# Pairing a minibinder with a strand of an SDR oxidoreductase

A β-strand poses two chemical problems for a binder: its backbone needs hydrogen-bond partners, and its mixed greasy and polar side chains need compatible neighbours. Here the strand belongs to a Streptomyces SDR family oxidoreductase, possibly one domain of the protein, and the binder has 92 residues.

Target: GRGVRFNTVAPGPVYTRPEARDLFDALAETTAIKRAAEPEEIAEVVAFLVSPKAGYITGATVAVDGGRTAI

Starting binder: SLNIILYGFTVKAANKAVRKAKAAMRAATLAGQKELDIDITVFNDKGVSEKDIESYLEERLEEAYDDVLEEFGLDEEDGLDVDITIIIPNAN

Here is the predicted structure of the unmutated complex.
């Protein structure tokens, strides 16, 4: 085996609770995209990072935040 | 894959998470599995440095992995492939 591979995902706001949508919409104003992510959008990044296709990615922090940290 | 959630980051909580991950590594090795994916979600409401969270977990989990290899008399080439994703919601 290859041993252990570590990566970090830093999500922005995520629509995790339908009853709290106003909160997530307010947080979404801090993003460039002006919306929170759906949970599936974060899950797809995690799935890619653990796949063999991402084998050259290790020790990375991947911001999945609608561009929040870029503005 | 194994999903571990920490509500706040303390050494006690992190060590418990590492023990859970180590047990899963051991079980996967016993079952003859080739790979194990572990997601560790840290709700960092107390603002512990993200670098400190990452470094602590990485070091302890590498130690756990090495311990499991030693338990089974395996080297890294013959051992389990472990992919660890640390997820820190609402970072900053």

The binder's third strand pairs with target residues Gly3 to Val9, while its second helix covers target Val4, Phe6 and Thr8. All structures and outcomes are computed, not measured in the lab. Each trial alters the template, meaning the best design so far.

## Trial 1: I86K

Is the effect of I86K on affinity positive, negative, or null?

Prediction: Negative. Binder Ile86, in the pairing strand, packs against target Thr8 and makes backbone hydrogen bonds to Asn7 and Val9. The lysine variant cannot be placed reliably, perhaps because burying a charge here is costly.

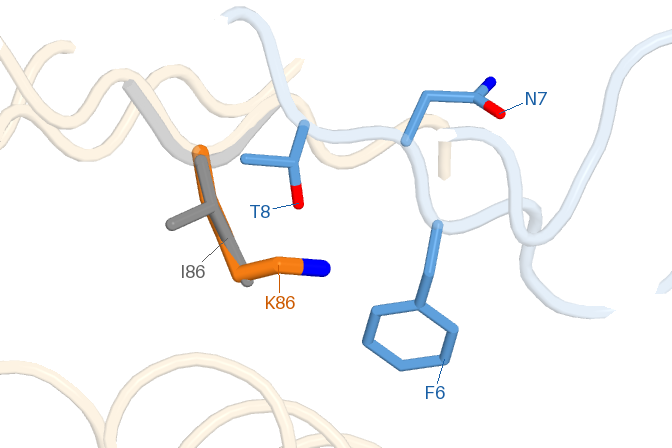
I86K near target Phe6, Asn7 and Thr8, with the old side chain gray, the new one orange and target residues blue. In every panel, a dashed line is a polar contact in that particular model; only those that persist from model to model count as bonds in the text.

## Trial 2: L61K/T85D

Any binding penalty from L61K/T85D?

Prediction: Yes, a penalty. Binder Leu61, on the second helix, covers target Phe6, and strand residue Thr85 meets target Val46. With charges at both positions, no dependable binding mode emerges. Either could suit its nonpolar neighbour poorly.

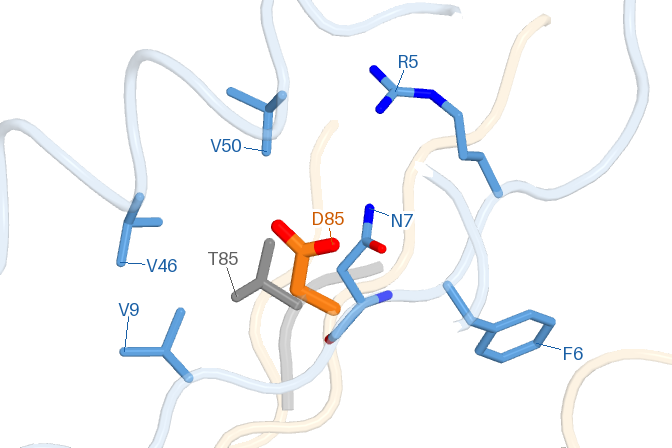
T85D, overlaid on the template's pose, near target Asn7, Val9 and Val46.

## Trial 3: E58R/I84F

Does E58R/I84F confer improved recognition of the target?

Prediction: Yes, recognition improves, and this becomes the template. On the binder's helix, Arg58 lies against target Phe6, as glutamate did. On its strand, Phe84 keeps isoleucine's contacts with target Val4 and Phe6 and its backbone bonds to Arg5 and Asn7. The larger ring may fill the space better, and arginine can interact favorably with aromatics, but their contributions cannot be separated.

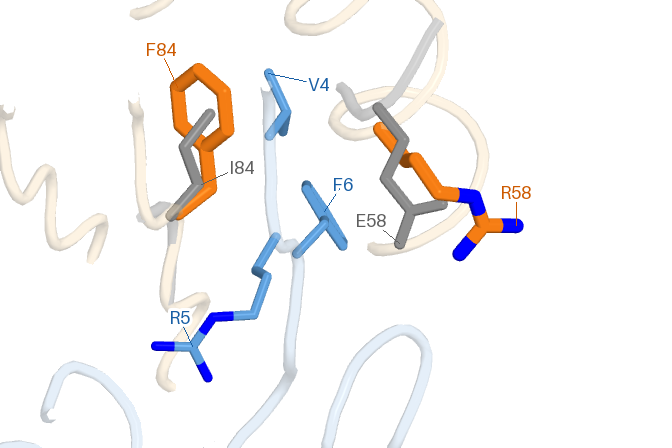
E58R/I84F beside target Val4, Arg5 and Phe6.

## Trial 4: E77D

What consequence does E77D have for binding?

Prediction: Essentially none, so the template stays. This binder loop position bonds to target Gly1 through its backbone both before and after, which probably explains why a shorter acid serves equally well.

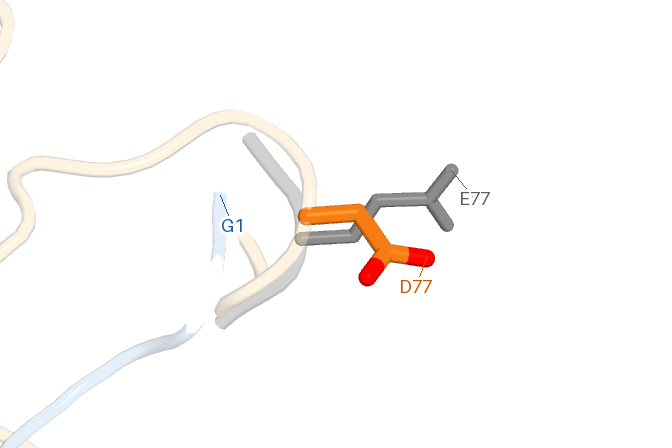
E77D beside target Gly1.

## Trial 5: D81L

Might the D81L variant be expected to bind more poorly?

Prediction: No; binding should be similar, and the template keeps aspartate. Binder strand residue Asp81 touches target Gly1 and Arg2 and hydrogen-bonds to the backbone of Arg2 and Gly3. Leucine only rests against Gly3, and binder Glu76 and Glu77 lose their bonds to Gly1. This polar network appears dispensable.

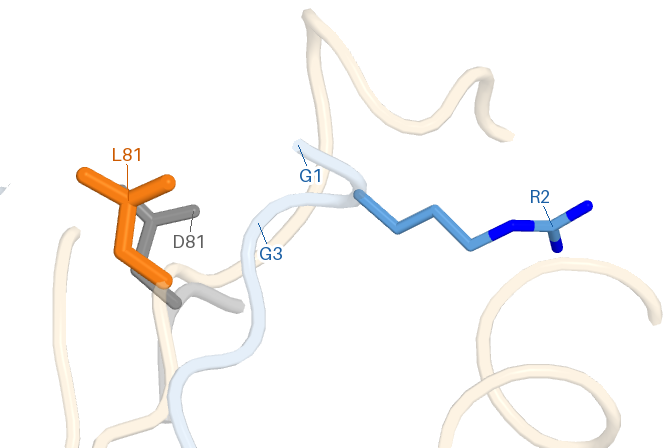
D81L beside target Gly1, Arg2 and Gly3.

## Trial 6: R58L/L80N

Is the effect of R58L/L80N on affinity positive, negative, or null?

Prediction: Negative. Binder Arg58 lies against target Phe6, while loop residue Leu80 only grazes target Gly3. The variant's placement is uncertain. Losing arginine's reach could matter, as could making position 80 polar.

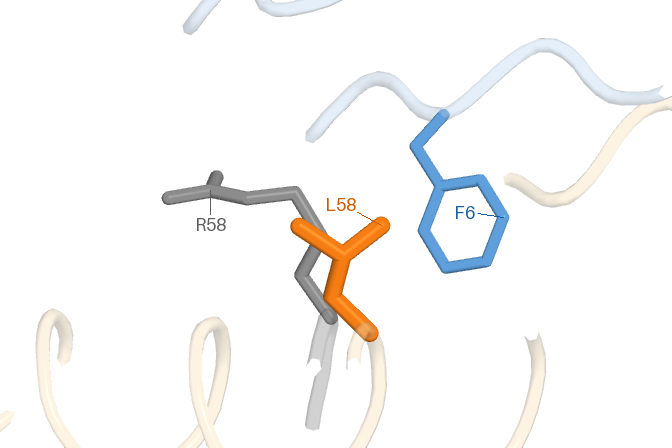
R58L beside target Phe6.

## Trial 7: I86L

Any binding penalty from I86L?

Prediction: None; it's a bonus, and Leu86 joins the template. Like isoleucine, this binder residue packs against target Phe6 and Thr8 and bonds to the backbone of Asn7 and Val9. The contacts do not explain the gain, though leucine, branching farther from the backbone, may fit better while staying nonpolar.

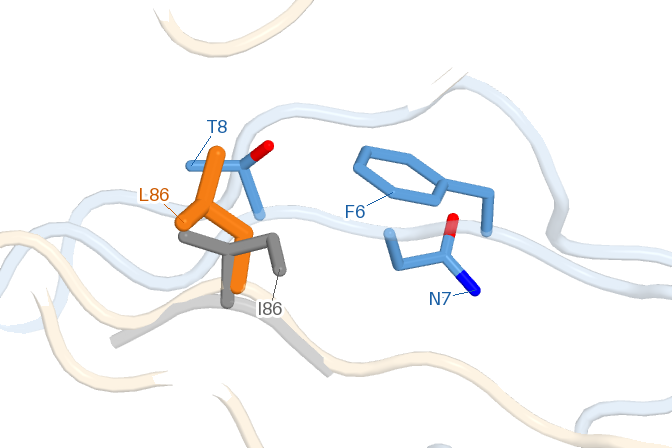
I86L beside target Phe6, Asn7 and Thr8.

## Trial 8: P89F

Does P89F confer improved recognition of the target?

Prediction: No, recognition worsens greatly. Binder Pro89, in the loop after the pairing strand, just brushes target Pro11. The phenylalanine variant has no trustworthy placement, and losing so faint a contact does not explain the drop.

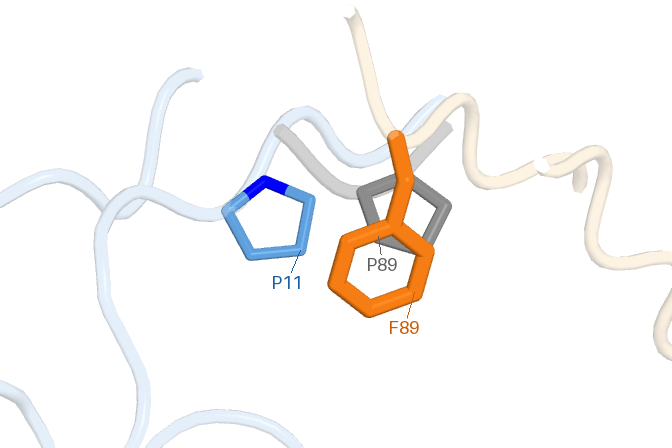
P89F, overlaid on the template's pose, near target Pro11.

## Trial 9: F84V

What consequence does F84V have for binding?

Prediction: Binding becomes much weaker. Binder Val84 retains the backbone bonds and the contact with target Phe6 but no longer reaches target Val4. The smaller side chain probably leaves the patch underfilled, and a new salt bridge from binder Asp81 to target Arg2 does not compensate.

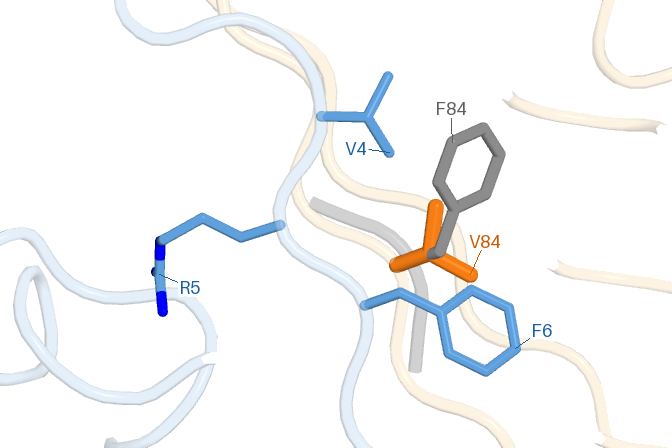
F84V beside target Val4, Arg5 and Phe6.

## Trial 10: E62Q/N92L

Might the E62Q/N92L variant be expected to bind more poorly?

Prediction: No; binding should be similar, so neither change is kept. Binder helix position 62 skims target Val4 whether charged or neutral. At the binder's tail, Asn92 rests on target Phe24, whereas leucine grazes target Arg17. Both positions seem peripheral.

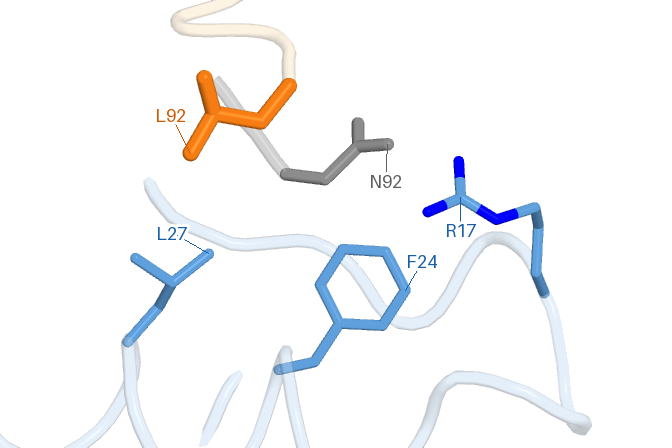
N92L near target Arg17, Phe24 and Leu27.

## Trial 11: D78N/F84L

Is the effect of D78N/F84L on affinity positive, negative, or null?

Prediction: Negative. Binder loop position 78 hardly meets target Gly1 in either form, and Leu84 keeps phenylalanine's partners, including target Val4 and Phe6. Losing the ring is a plausible cause, but this pair cannot establish it.

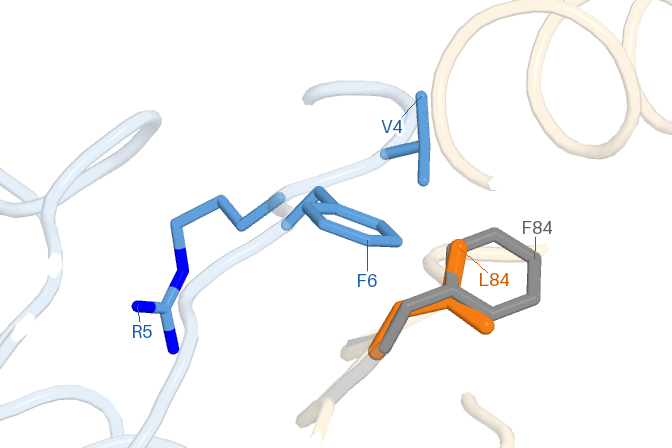
F84L beside target Val4, Arg5 and Phe6.

## Trial 12: E50V

Any binding penalty from E50V?

Prediction: None; it's a bonus, and Val50 enters the template. Neither glutamate nor valine at this binder helix position makes lasting contact with the target. However, nearby binder Glu54 regains a hydrogen bond to target Thr8 seen in the starting design, so the benefit may be indirect.

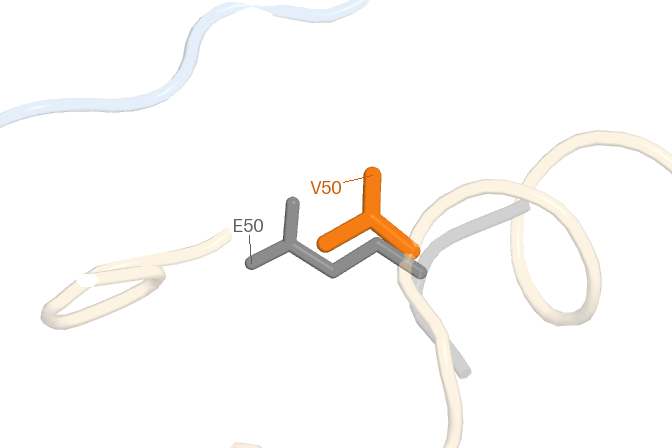
E50V, with no target residue close enough to be drawn.

## Trial 13: F84L

Does F84L alone confer improved recognition of the target?

Prediction: No, recognition worsens. Binder Leu84 keeps its backbone bonds and touches target Phe6, but here loses target Val4. Together with the valine result, this suggests the patch needs phenylalanine's bulk or flat ring, beyond simple greasiness.

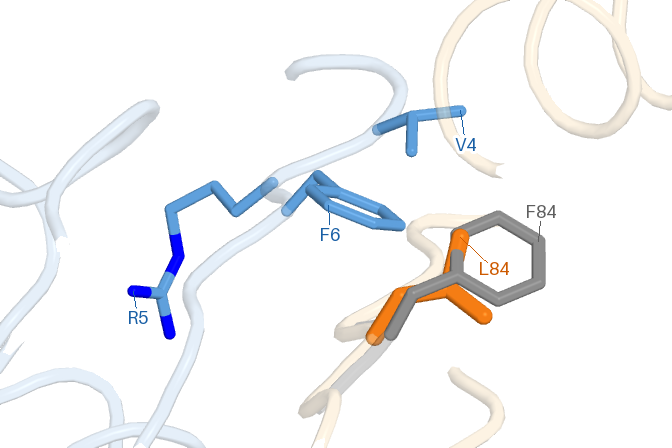
F84L beside target Val4, Arg5 and Phe6.

## Trial 14: Y65L/N92S

What consequence does Y65L/N92S have for binding?

Prediction: Binding becomes much weaker. Binder helix residue Tyr65 covers target Gly3 and Val4, whereas leucine scarcely reaches Val4. Binder position 92 trades a glancing contact with target Arg68 for packing against Thr69. Lost aromatic cover seems the likelier cause, though neither change is tested alone.

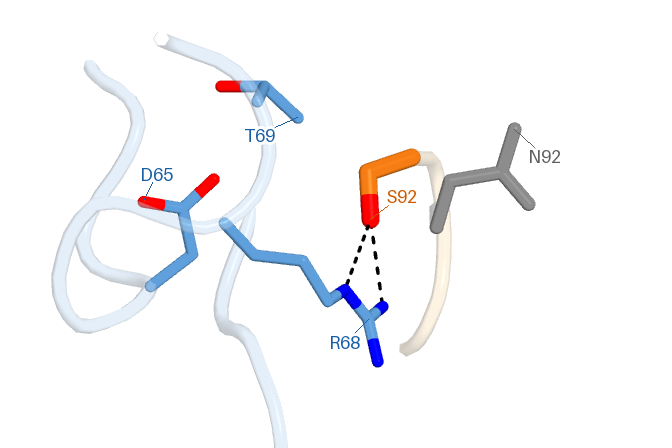
N92S near target Asp65, Arg68 and Thr69.

## Trial 15: P89F

Might P89F, on the current template, be expected to weaken binding?

Prediction: No; binding should be similar, and proline stays. Binder Phe89 now settles against target Pro11, which proline only brushes. The template differs from that of trial 8 only by E50V, and the contacts do not explain the contrast, so neither result should be generalized.

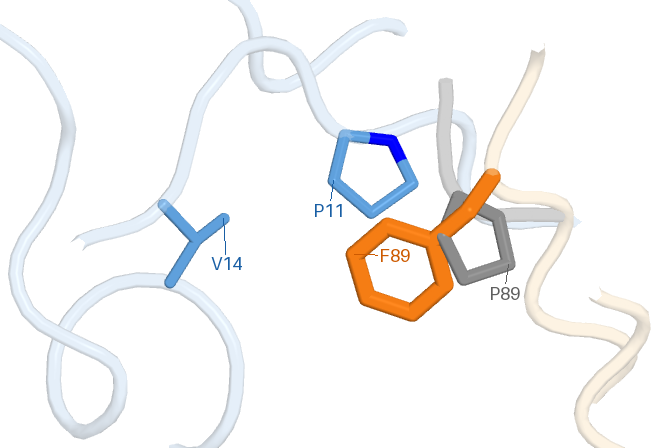
P89F beside target Pro11 and Val14.

## Trial 16: D37L

Is the effect of D37L on affinity positive, negative, or null?

Prediction: Null, so the template stands. On the binder's second strand, aspartate and leucine both lie against target Val50. The greasier match may add little because this contact sits at the interface's edge.

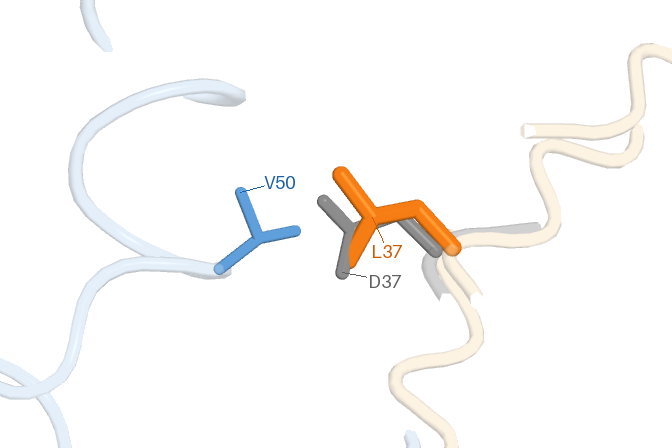
D37L beside target Val50.

## What this target wants

The best design carries E50V/E58R/I84F/I86L. It has a confidently modelled interface and is predicted to bind far better than the starting binder.

Final binder: SLNIILYGFTVKAANKAVRKAKAAMRAATLAGQKELDIDITVFNDKGVSVKDIESYLRERLEEAYDDVLEEFGLDEEDGLDVDFTLIIPNAN

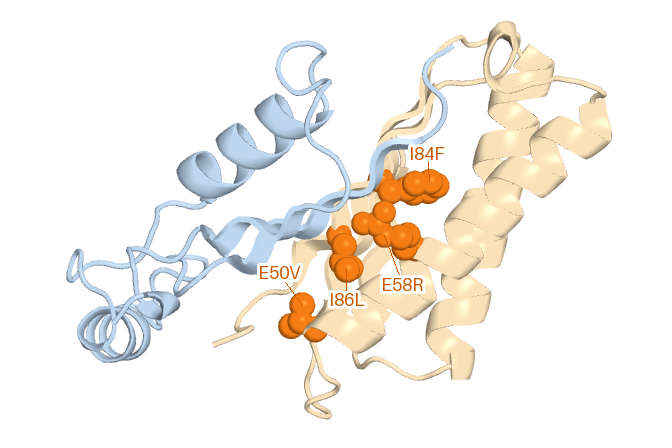
The final complex, with the target pale blue, the binder pale orange and side chains that differ from the start as orange spheres.

The predictions favor backbone pairing through binder positions 82, 84, 86 and 88, with close nonpolar packing over target Val4, Phe6 and Thr8. Position 84 does best with phenylalanine, and position 86 with leucine. Valine is preferred to glutamate at binder position 50, despite making no steady contact.

The binder's helix completes the cover, with Glu54 bonding to target Thr8 and Thr61, Leu57, Arg58 and Leu61 against target Phe6, and Tyr65 over target Gly3 and Val4. Keeping Arg58, Leu61, Tyr65 and the strand's Thr85 is prudent, though the evidence comes from paired changes.

The predictions argue against shrinking binder Phe84, placing lysine at 86, or charging 61 and 85 together. The changes tried at binder positions 37, 62, 77 and 81 make little predicted difference, and phenylalanine at 89 offers no gain and a possible large loss.